A review of minibinder designs against a Cytophagales GIN domain protein

The starting design was an 84-residue minibinder that rested its loops, several strands and a helix against a putative auto-transporter adhesin head GIN domain-containing protein from Cytophagales.

Starting design: MEKVYKRIKISFNDVLDPSITIKAVIDLVKDEGIWYALIIEEGANEPIEELKAKTKEDVLKKVYEILKAYGDNGLTITEEDLNN

Target: MKMYSKILGITLLLAIWGSTTYAQNTETRNLSSFSRVSIGISGDVELREGSESSIKIQASGVDLNEIETEVLGDKLRIRWRRGYRNWRRRTNIKIWLTYKSLSEVGVSGSADVFAKSVIRGNDLYLRISGSGNFEGKIDVKNLKTRISGSGRLDISGSTNSQMIGISGSGSVRAFDLQSNSAEVRISGSGNARLSVKDALTAKISGSGSVRYKGNPPRIISKSSGSGSVRSVN

A model of the two together, with the target as the first chain:
Amino acid sequence: MKMYSKILGITLLLAIWGSTTYAQNTETRNLSSFSRVSIGISGDVELREGSESSIKIQASGVDLNEIETEVLGDKLRIRWRRGYRNWRRRTNIKIWLTYKSLSEVGVSGSADVFAKSVIRGNDLYLRISGSGNFEGKIDVKNLKTRISGSGRLDISGSTNSQMIGISGSGSVRAFDLQSNSAEVRISGSGNARLSVKDALTAKISGSGSVRYKGNPPRIISKSSGSGSVRSVN
Amino acid sequence: MEKVYKRIKISFNDVLDPSITIKAVIDLVKDEGIWYALIIEEGANEPIEELKAKTKEDVLKKVYEILKAYGDNGLTITEEDLNN
Repeated sequence: MKMYSKILGITLLLAIWGSTTYAQNTETRNLSSFSRVSIGISGDVELREGSESSIKIQASGVDLNEIETEVLGDKLRIRWRRGYRNWRRRTNIKIWLTYKSLSEVGVSGSADVFAKSVIRGNDLYLRISGSGNFEGKIDVKNLKTRISGSGRLDISGSTNSQMIGISGSGSVRAFDLQSNSAEVRISGSGNARLSVKDALTAKISGSGSVRYKGNPPRIISKSSGSGSVRSVN
Repeated sequence: MEKVYKRIKISFNDVLDPSITIKAVIDLVKDEGIWYALIIEEGANEPIEELKAKTKEDVLKKVYEILKAYGDNGLTITEEDLNN
């Protein structure tokens, strides 16, 4: 109890001395090993491959102890300690996450995620629920991407197969991702842009679109409503 | 902290794997004369998305337009008015 009141008092004193209470607070945390991450807070998140599992958090407008980083099994969860609170609170959060390997990156909310290392592996699952974004280069055998909401995935690199699911109005931008086979399913008004060499299956329910590059000899497409599947070579 | 005027609970199946069920709650709140729908995925500690409009009716219209995207994926909806 006393330690928390001292932290609050120190923050107020810094504001009095002409420095704003908006001065950023920074903390680095060592983490147990993980291969999956779920990001449930707002802010900017940089992902980098390294030899140790750690997270650096820089924040203003919130105490760092409100941001929970918990590894359970092989999954790291980055979330608010006390759950849903004041959604209008103004915060500025930046995160540098160092991982050893990744098989899953999930964004539940509005975070902008940037992979600064090529994500390599066998299977990779990229998920956005909400309005957040992911940008990165990958080199994996099988890629699965999913958007529920209005977020965006910008993906480059190479994969053998990709599966793209969009529910809502979000977009997958992957013209710079080389793939041999692709399956795309869209419910709603979202769009997918992809490159595919051998096979494409595309199904749209609603007003969404699939645009593809490449000349796959096998194409199966079905669209309803105002949806469209077309080549843009 | 925010007064919730209406709560809409939804459940739908993943578009790629129908055996996976996704759940969320949509809370309708008002702040400084603006109506918001806060979409909260199960397990999230912050709204994953927000919609806004000048009237309660308009923000609900935006909610139902978004929900149409899940209609072919086993969407179920339960609504509760909390402050009549």

Binder Val29, Tyr36 and Leu38 gathered around Trp87 in an arginine-rich target loop. Binder Ile48, Glu49 and Tyr70 lay on a surface of serines and glycines, while Asp14, Val15 and Leu16 reached the target strands bearing Arg146 and Arg185. Every structure and effect described here was computed, not measured. Mutations are always in the binder.

The first design made Asn45→Arg, at a loop residue that touched target Arg79 and Trp80. It was a better predicted binder, and Arg45 was kept. The arginine preserved a hydrogen bond to the Trp80 backbone and added a salt bridge to target Glu68, which probably outweighed repulsion from nearby Arg79 and Arg82.

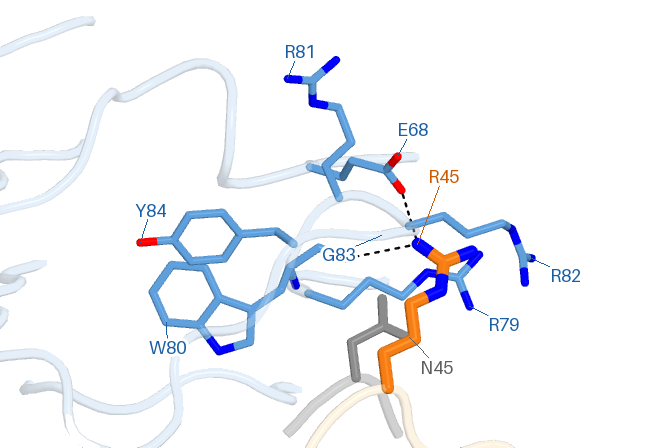
Asn45→Arg, with the old side chain gray, the new one orange, and target residues including Glu68, Arg79 and Arg82 blue. Each close-up shows one of several predicted models, with close polar atoms joined by dashes; the text counts only contacts that most of the models share.

Asn73→Leu replaced a loop residue hydrogen-bonded to target Ser187. This brought a predicted gain and was carried forward. Leucine rested against the same serine, suggesting that covering it was worth more than the polar bond.

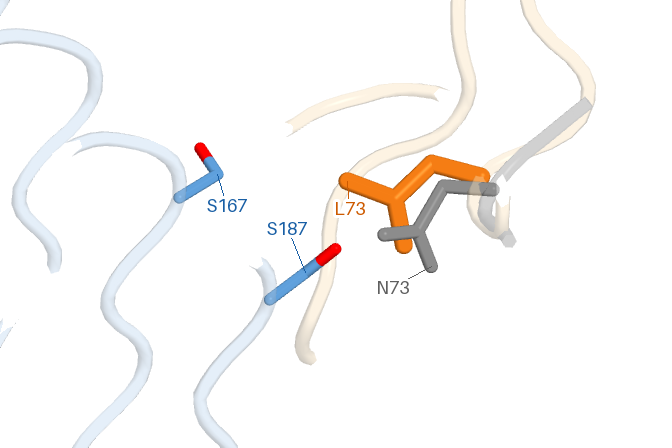
Asn73→Leu beside target Ser167 and Ser187.

Glu46→Met changed a loop residue that hydrogen-bonded to target Trp80. The predicted loss against the best design so far was large. Methionine touched target Gly40 and Trp80 without that bond, and binder Arg45 and Tyr36 lost their links to target Glu68 and Arg88. In this setting, the new contact apparently could not compensate.

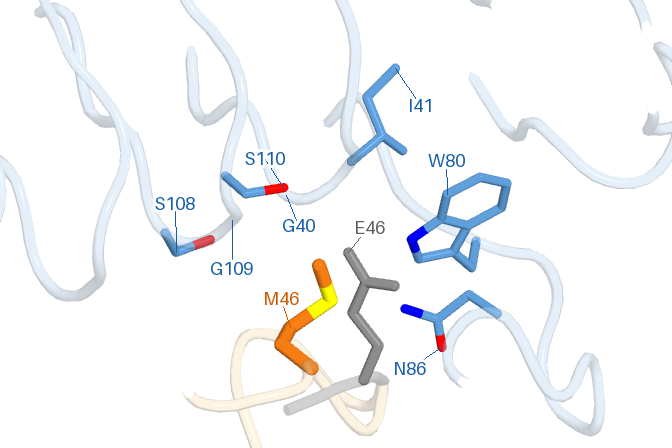
Glu46→Met near target Gly40, Trp80 and Asn86.

Thr78→Glu altered a strand position with no stable target contact. It was predicted to be harmless but no advance, and was not kept. The glutamate likewise found no lasting partner.

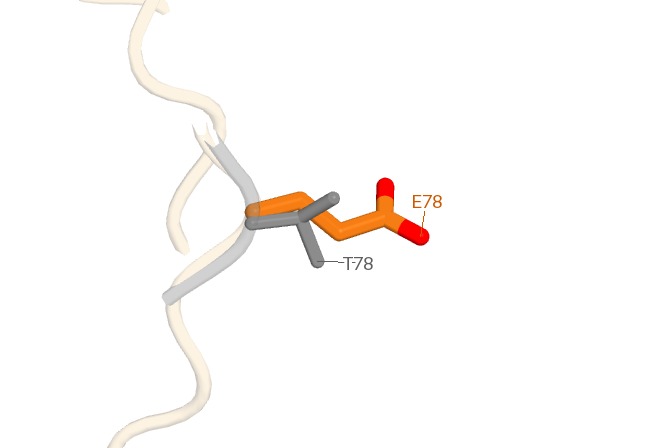
Thr78→Glu, with no target residue near enough to draw.

Val15→Leu + Arg45→Asn + Glu46→Asp + Ala69→Ser changed residues touching target Arg185, Glu68, Trp80 and Ser187, respectively. By the model, this design was far less likely to bind. Asn45 and Asp46 found new backbone hydrogen bonds in the target loop, but the Glu68 bridge vanished and binder Tyr70, Asp72 and Leu73 lost contacts. No one mutation could be blamed.

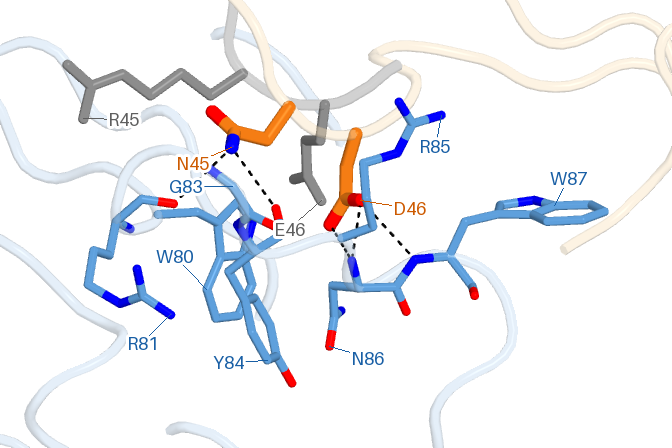
Arg45→Asn + Glu46→Asp near target Trp80, Tyr84, Asn86 and Trp87.

Val15→Ile enlarged a loop residue lying against target Gly165 and Arg185. It was predicted to be harmful. Isoleucine added contact with target Ile186 and a backbone hydrogen bond to Arg185, while binder Leu16 slipped off target Ile164 and Arg185. That exchange did not clearly explain the result.

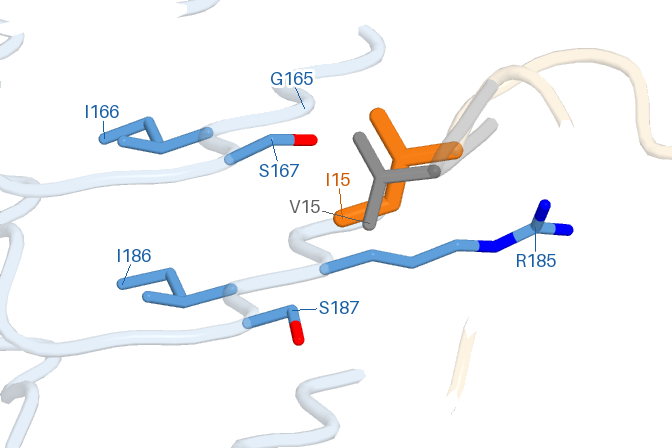
Val15→Ile beside target Gly165, Arg185 and Ile186.

Leu16→Met replaced the neighbour nestled against target Lys144, Ile164, Gly165 and Arg185. The result was a poorer predicted binder. Methionine shifted toward target Arg146, Met163 and Glu183, and binder Tyr70 lost its hydrogen bond to target Ser167. Branched leucine may seat this loop better than a flexible chain.

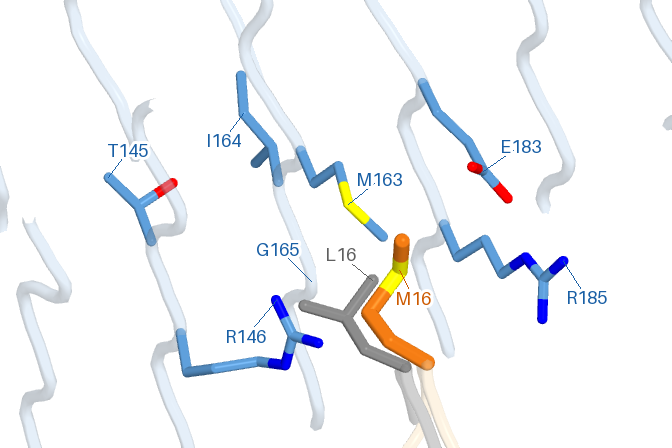
Leu16→Met among target Arg146, Met163, Gly165 and Arg185.

In Glu2→Asp + Asp31→Glu + Pro47→Ile + Ala69→Trp, the original Glu2 and Pro47 lay by target Trp87, Asp31 paired with Arg88, and the Ala69 backbone bonded to Ser187. The set was predicted to be damaging. Both new acids paired with Arg88, and tryptophan covered target Gly168, Ser169 and Gly188. Hydrogen bonds lost from binder Tyr36 and Glu50 may have offset these additions.

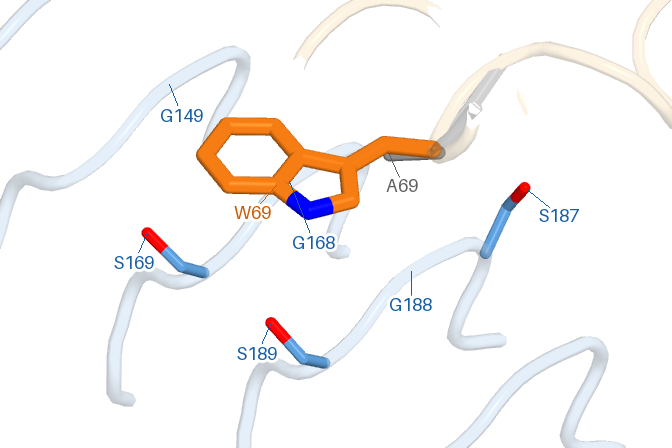
Ala69→Trp near target Gly168, Ser169 and Gly188.

Met1→Ile + Arg45→Leu + Glu50→Thr + Leu73→Ser replaced residues that grazed target Arg85, paired with Glu68, bonded to Trp87 and covered Ser187, respectively. A large predicted loss followed. Ser73 hydrogen-bonded to Ser187, but Ile1 and Leu45 had no stable partners and Thr50 only brushed Trp87. A weaker hold around the target loop probably contributed.

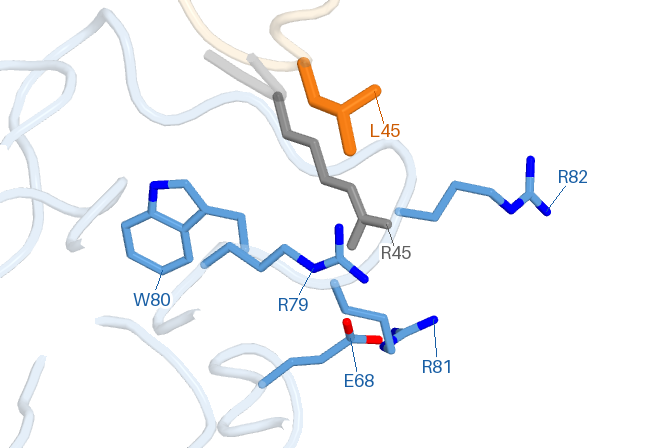
Arg45→Leu with target Glu68, Arg79 and Arg82.

Asp14→Asn neutralized a loop residue salt-bridged to target Arg146. The model made this design less likely to bind. Asparagine only skimmed target Tyr125 and Arg146, and its similar size pointed to the missing charge as the cause.

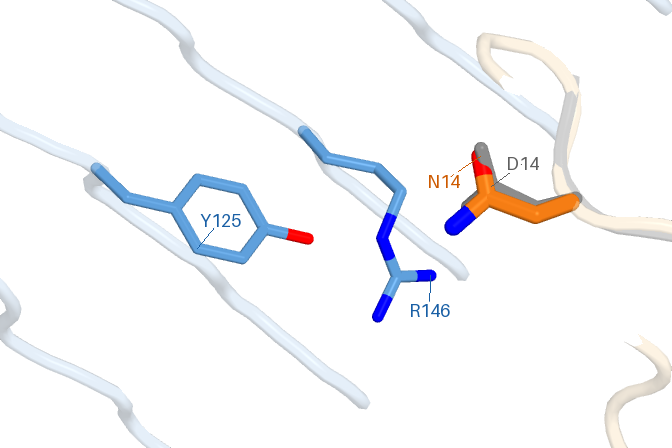
Asp14→Asn beside target Tyr125 and Arg146.

Pro47→Glu changed a loop residue in faint contact with target Trp87. It was predicted to be very harmful. Glutamate made only glancing contacts, and binder Arg45 and Glu46 both lost hydrogen bonds to target Trp80. Proline's rigid ring may have held those neighbours in position.

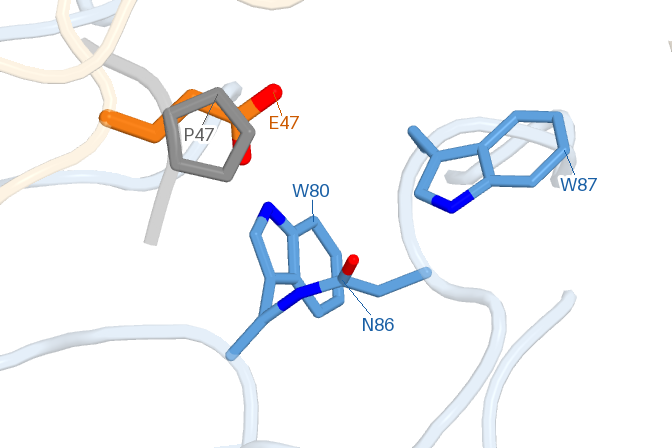
Pro47→Glu near target Trp80, Asn86 and Trp87, with the old binder overlaid on the new pose.

Glu49→Leu replaced a strand residue that lay on target Gly130 and Ser131 and hydrogen-bonded to Ser150. This gave a much poorer predicted binder. Leucine hardly reached Ser150, and binder Glu50 lost its bond to target Trp87. The serine hydroxyls here probably need a polar partner.

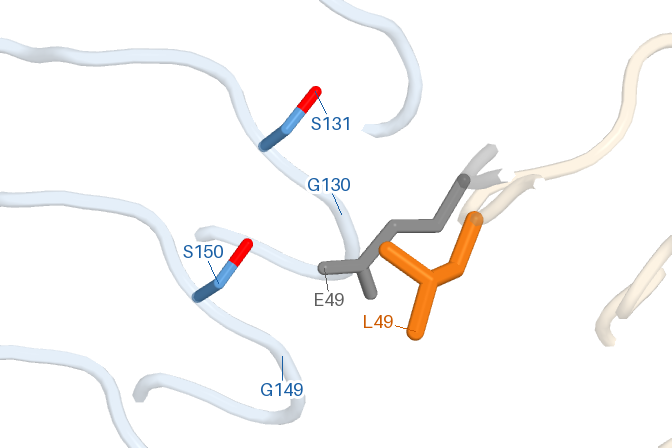
Glu49→Leu by target Gly130, Ser131 and Ser150.

Asp14→Phe put an aromatic ring in place of the acid paired with target Arg146. It was predicted to be severely damaging. The model could not place the binder reliably, so new contacts were unknown, but the outcome again suggested a need for negative charge.

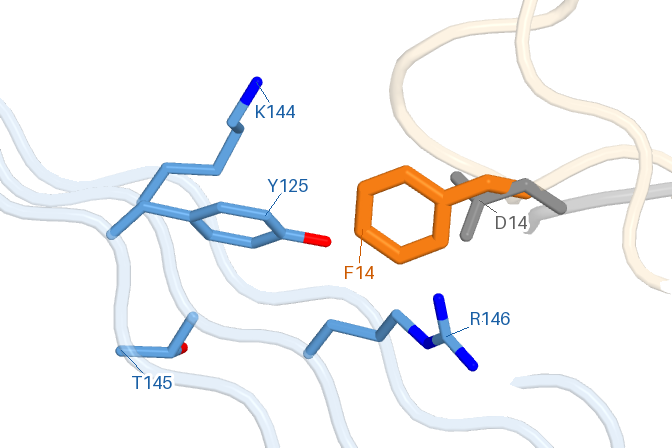
Asp14→Phe with target Tyr125, Lys144 and Arg146.

Leu16→Thr + Leu38→His + Arg45→Glu + Tyr70→Phe altered residues contacting target Gly165, Trp87, Glu68 and Ser167, respectively. The predicted loss was again large. The pose was too uncertain to interpret, although an acid facing Glu68 and the removal of nonpolar surface were plausible contributors.

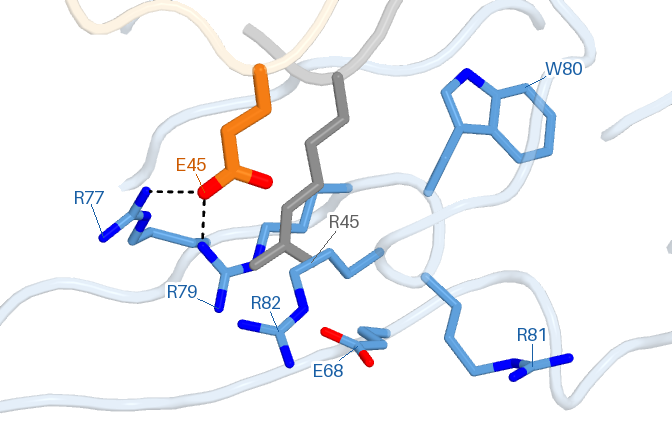
Arg45→Glu with target Glu68, Arg79 and Arg82.

Phe12→Ser shrank a strand residue that only brushed target Ser148 and Ser167. It was predicted to be tolerated, with essentially no change, and was not retained. Serine made no persistent contact, while binder Tyr70 gained a hydrogen bond to Ser148. The ring apparently added little to the interface.

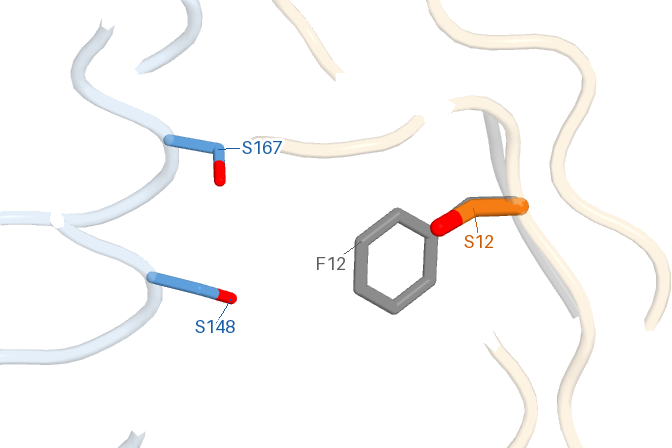
Phe12→Ser near target Ser148 and Ser167.

Asp31→Asn + Arg45→Lys + Tyr70→Ala + Leu73→Met changed the respective partners of target Arg88, Glu68, Ser167 and Ser187. This was a far poorer predicted binder. Methionine touched both serines, but Ala70 lost contact and both salt bridges disappeared, leaving lysine beside the like charge of target Arg79. Any of these changes could have mattered.

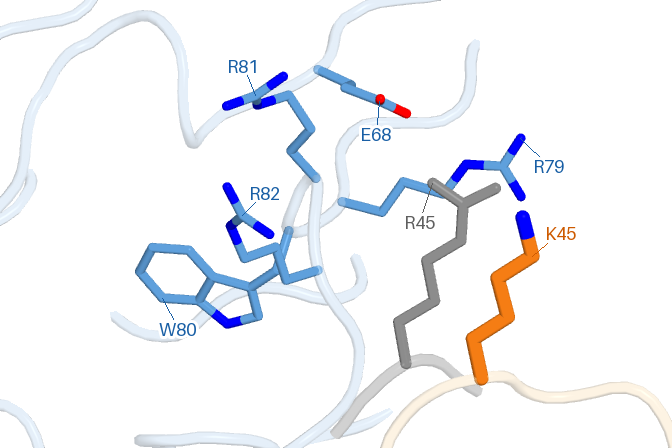
Arg45→Lys with target Glu68, Arg79 and Trp80.

Glu2→Pro + Glu41→Trp + Arg45→Asn + Leu73→Asn replaced residues meeting target Trp87, Ser129, Glu68 and Ser187, respectively. The combination was predicted to be harmful. Proline touched target Tyr84 and Trp87, and tryptophan spread over Ser129, Gly130, Ser148 and Gly149. Undoing the earlier gains at positions 45 and 73 probably outweighed any benefit.

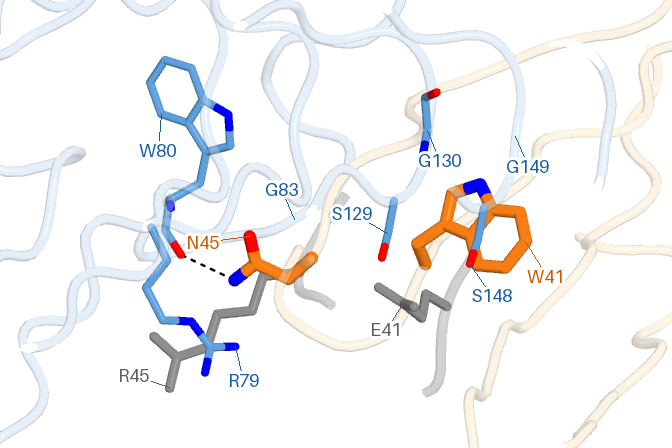
Arg45→Asn + Glu41→Trp near target Trp80, Gly83, Ser129 and Ser148.

In Val15→Ile + Glu41→Gln + Glu46→Met + Glu50→Ile, the valine had touched target Gly165 and Arg185, and the glutamates had hydrogen-bonded to Ser129, Trp80 and Trp87, respectively. The set was predicted to be advantageous and was kept. Met46 lay along target Trp80 and Tyr84 through Trp87, Ile50 leaned on Trp87, and Gln41 scarcely met Ser129. The backbones of binder Ile15 and Leu16 both bonded to Arg185. Since Ile15 and Met46 had each been a predicted loss alone, context mattered. Perhaps Met46 and Ile50 formed a joint nonpolar surface for Trp87, but no design isolated that pair.

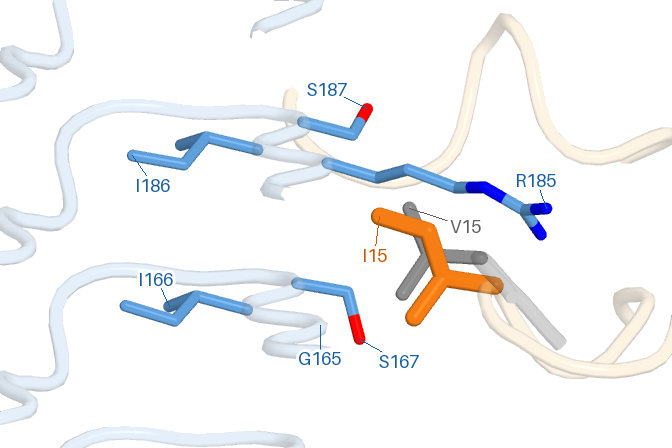
Val15→Ile beside target Gly165, Arg185, Ile186 and Ser187.

This last design was the best overall, a far better predicted binder than the start, with a confidently modelled interface. It carried Val15→Ile + Glu41→Gln + Asn45→Arg + Glu46→Met + Glu50→Ile + Asn73→Leu.

Final design: MEKVYKRIKISFNDILDPSITIKAVIDLVKDEGIWYALIIQEGARMPIEILKAKTKEDVLKKVYEILKAYGDLGLTITEEDLNN

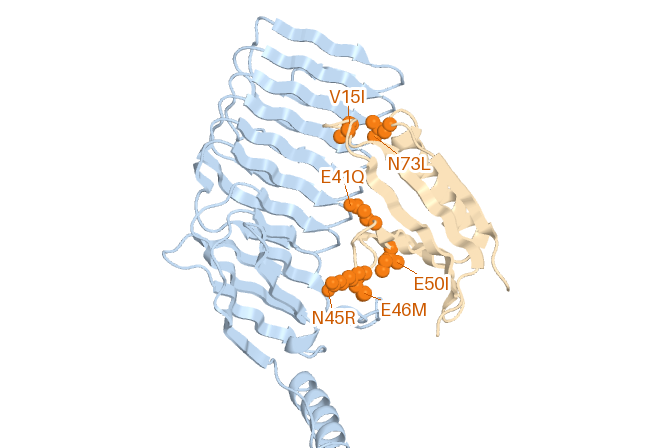
The final complex, with the target pale blue, the binder pale orange and side chains that differ from the start as orange spheres.

The predictions favor a binder that holds three parts of this target. Around the Trp87 loop, they favor arginine at binder position 45 to reach target Glu68, proline at 47, and nonpolar or aromatic side chains against the tryptophan, with binder Asp31 retained opposite Arg88. On the serine and glycine surface, they favor a hydrogen-bonding glutamate at 49 and leucine at 73, alongside binder Ile48 and Tyr70, neither of which was tested alone. Near target Arg146 and Arg185, they favor an acid at 14 and leucine at 16. Binder positions 12 and 78 appeared to matter little.

The predictions argue against removing the charge at 14, putting leucine at 49, or replacing Arg45 or Pro47. They support Ile15 and Met46 only as part of the set with Gln41 and Ile50, so neither should be borrowed on its own.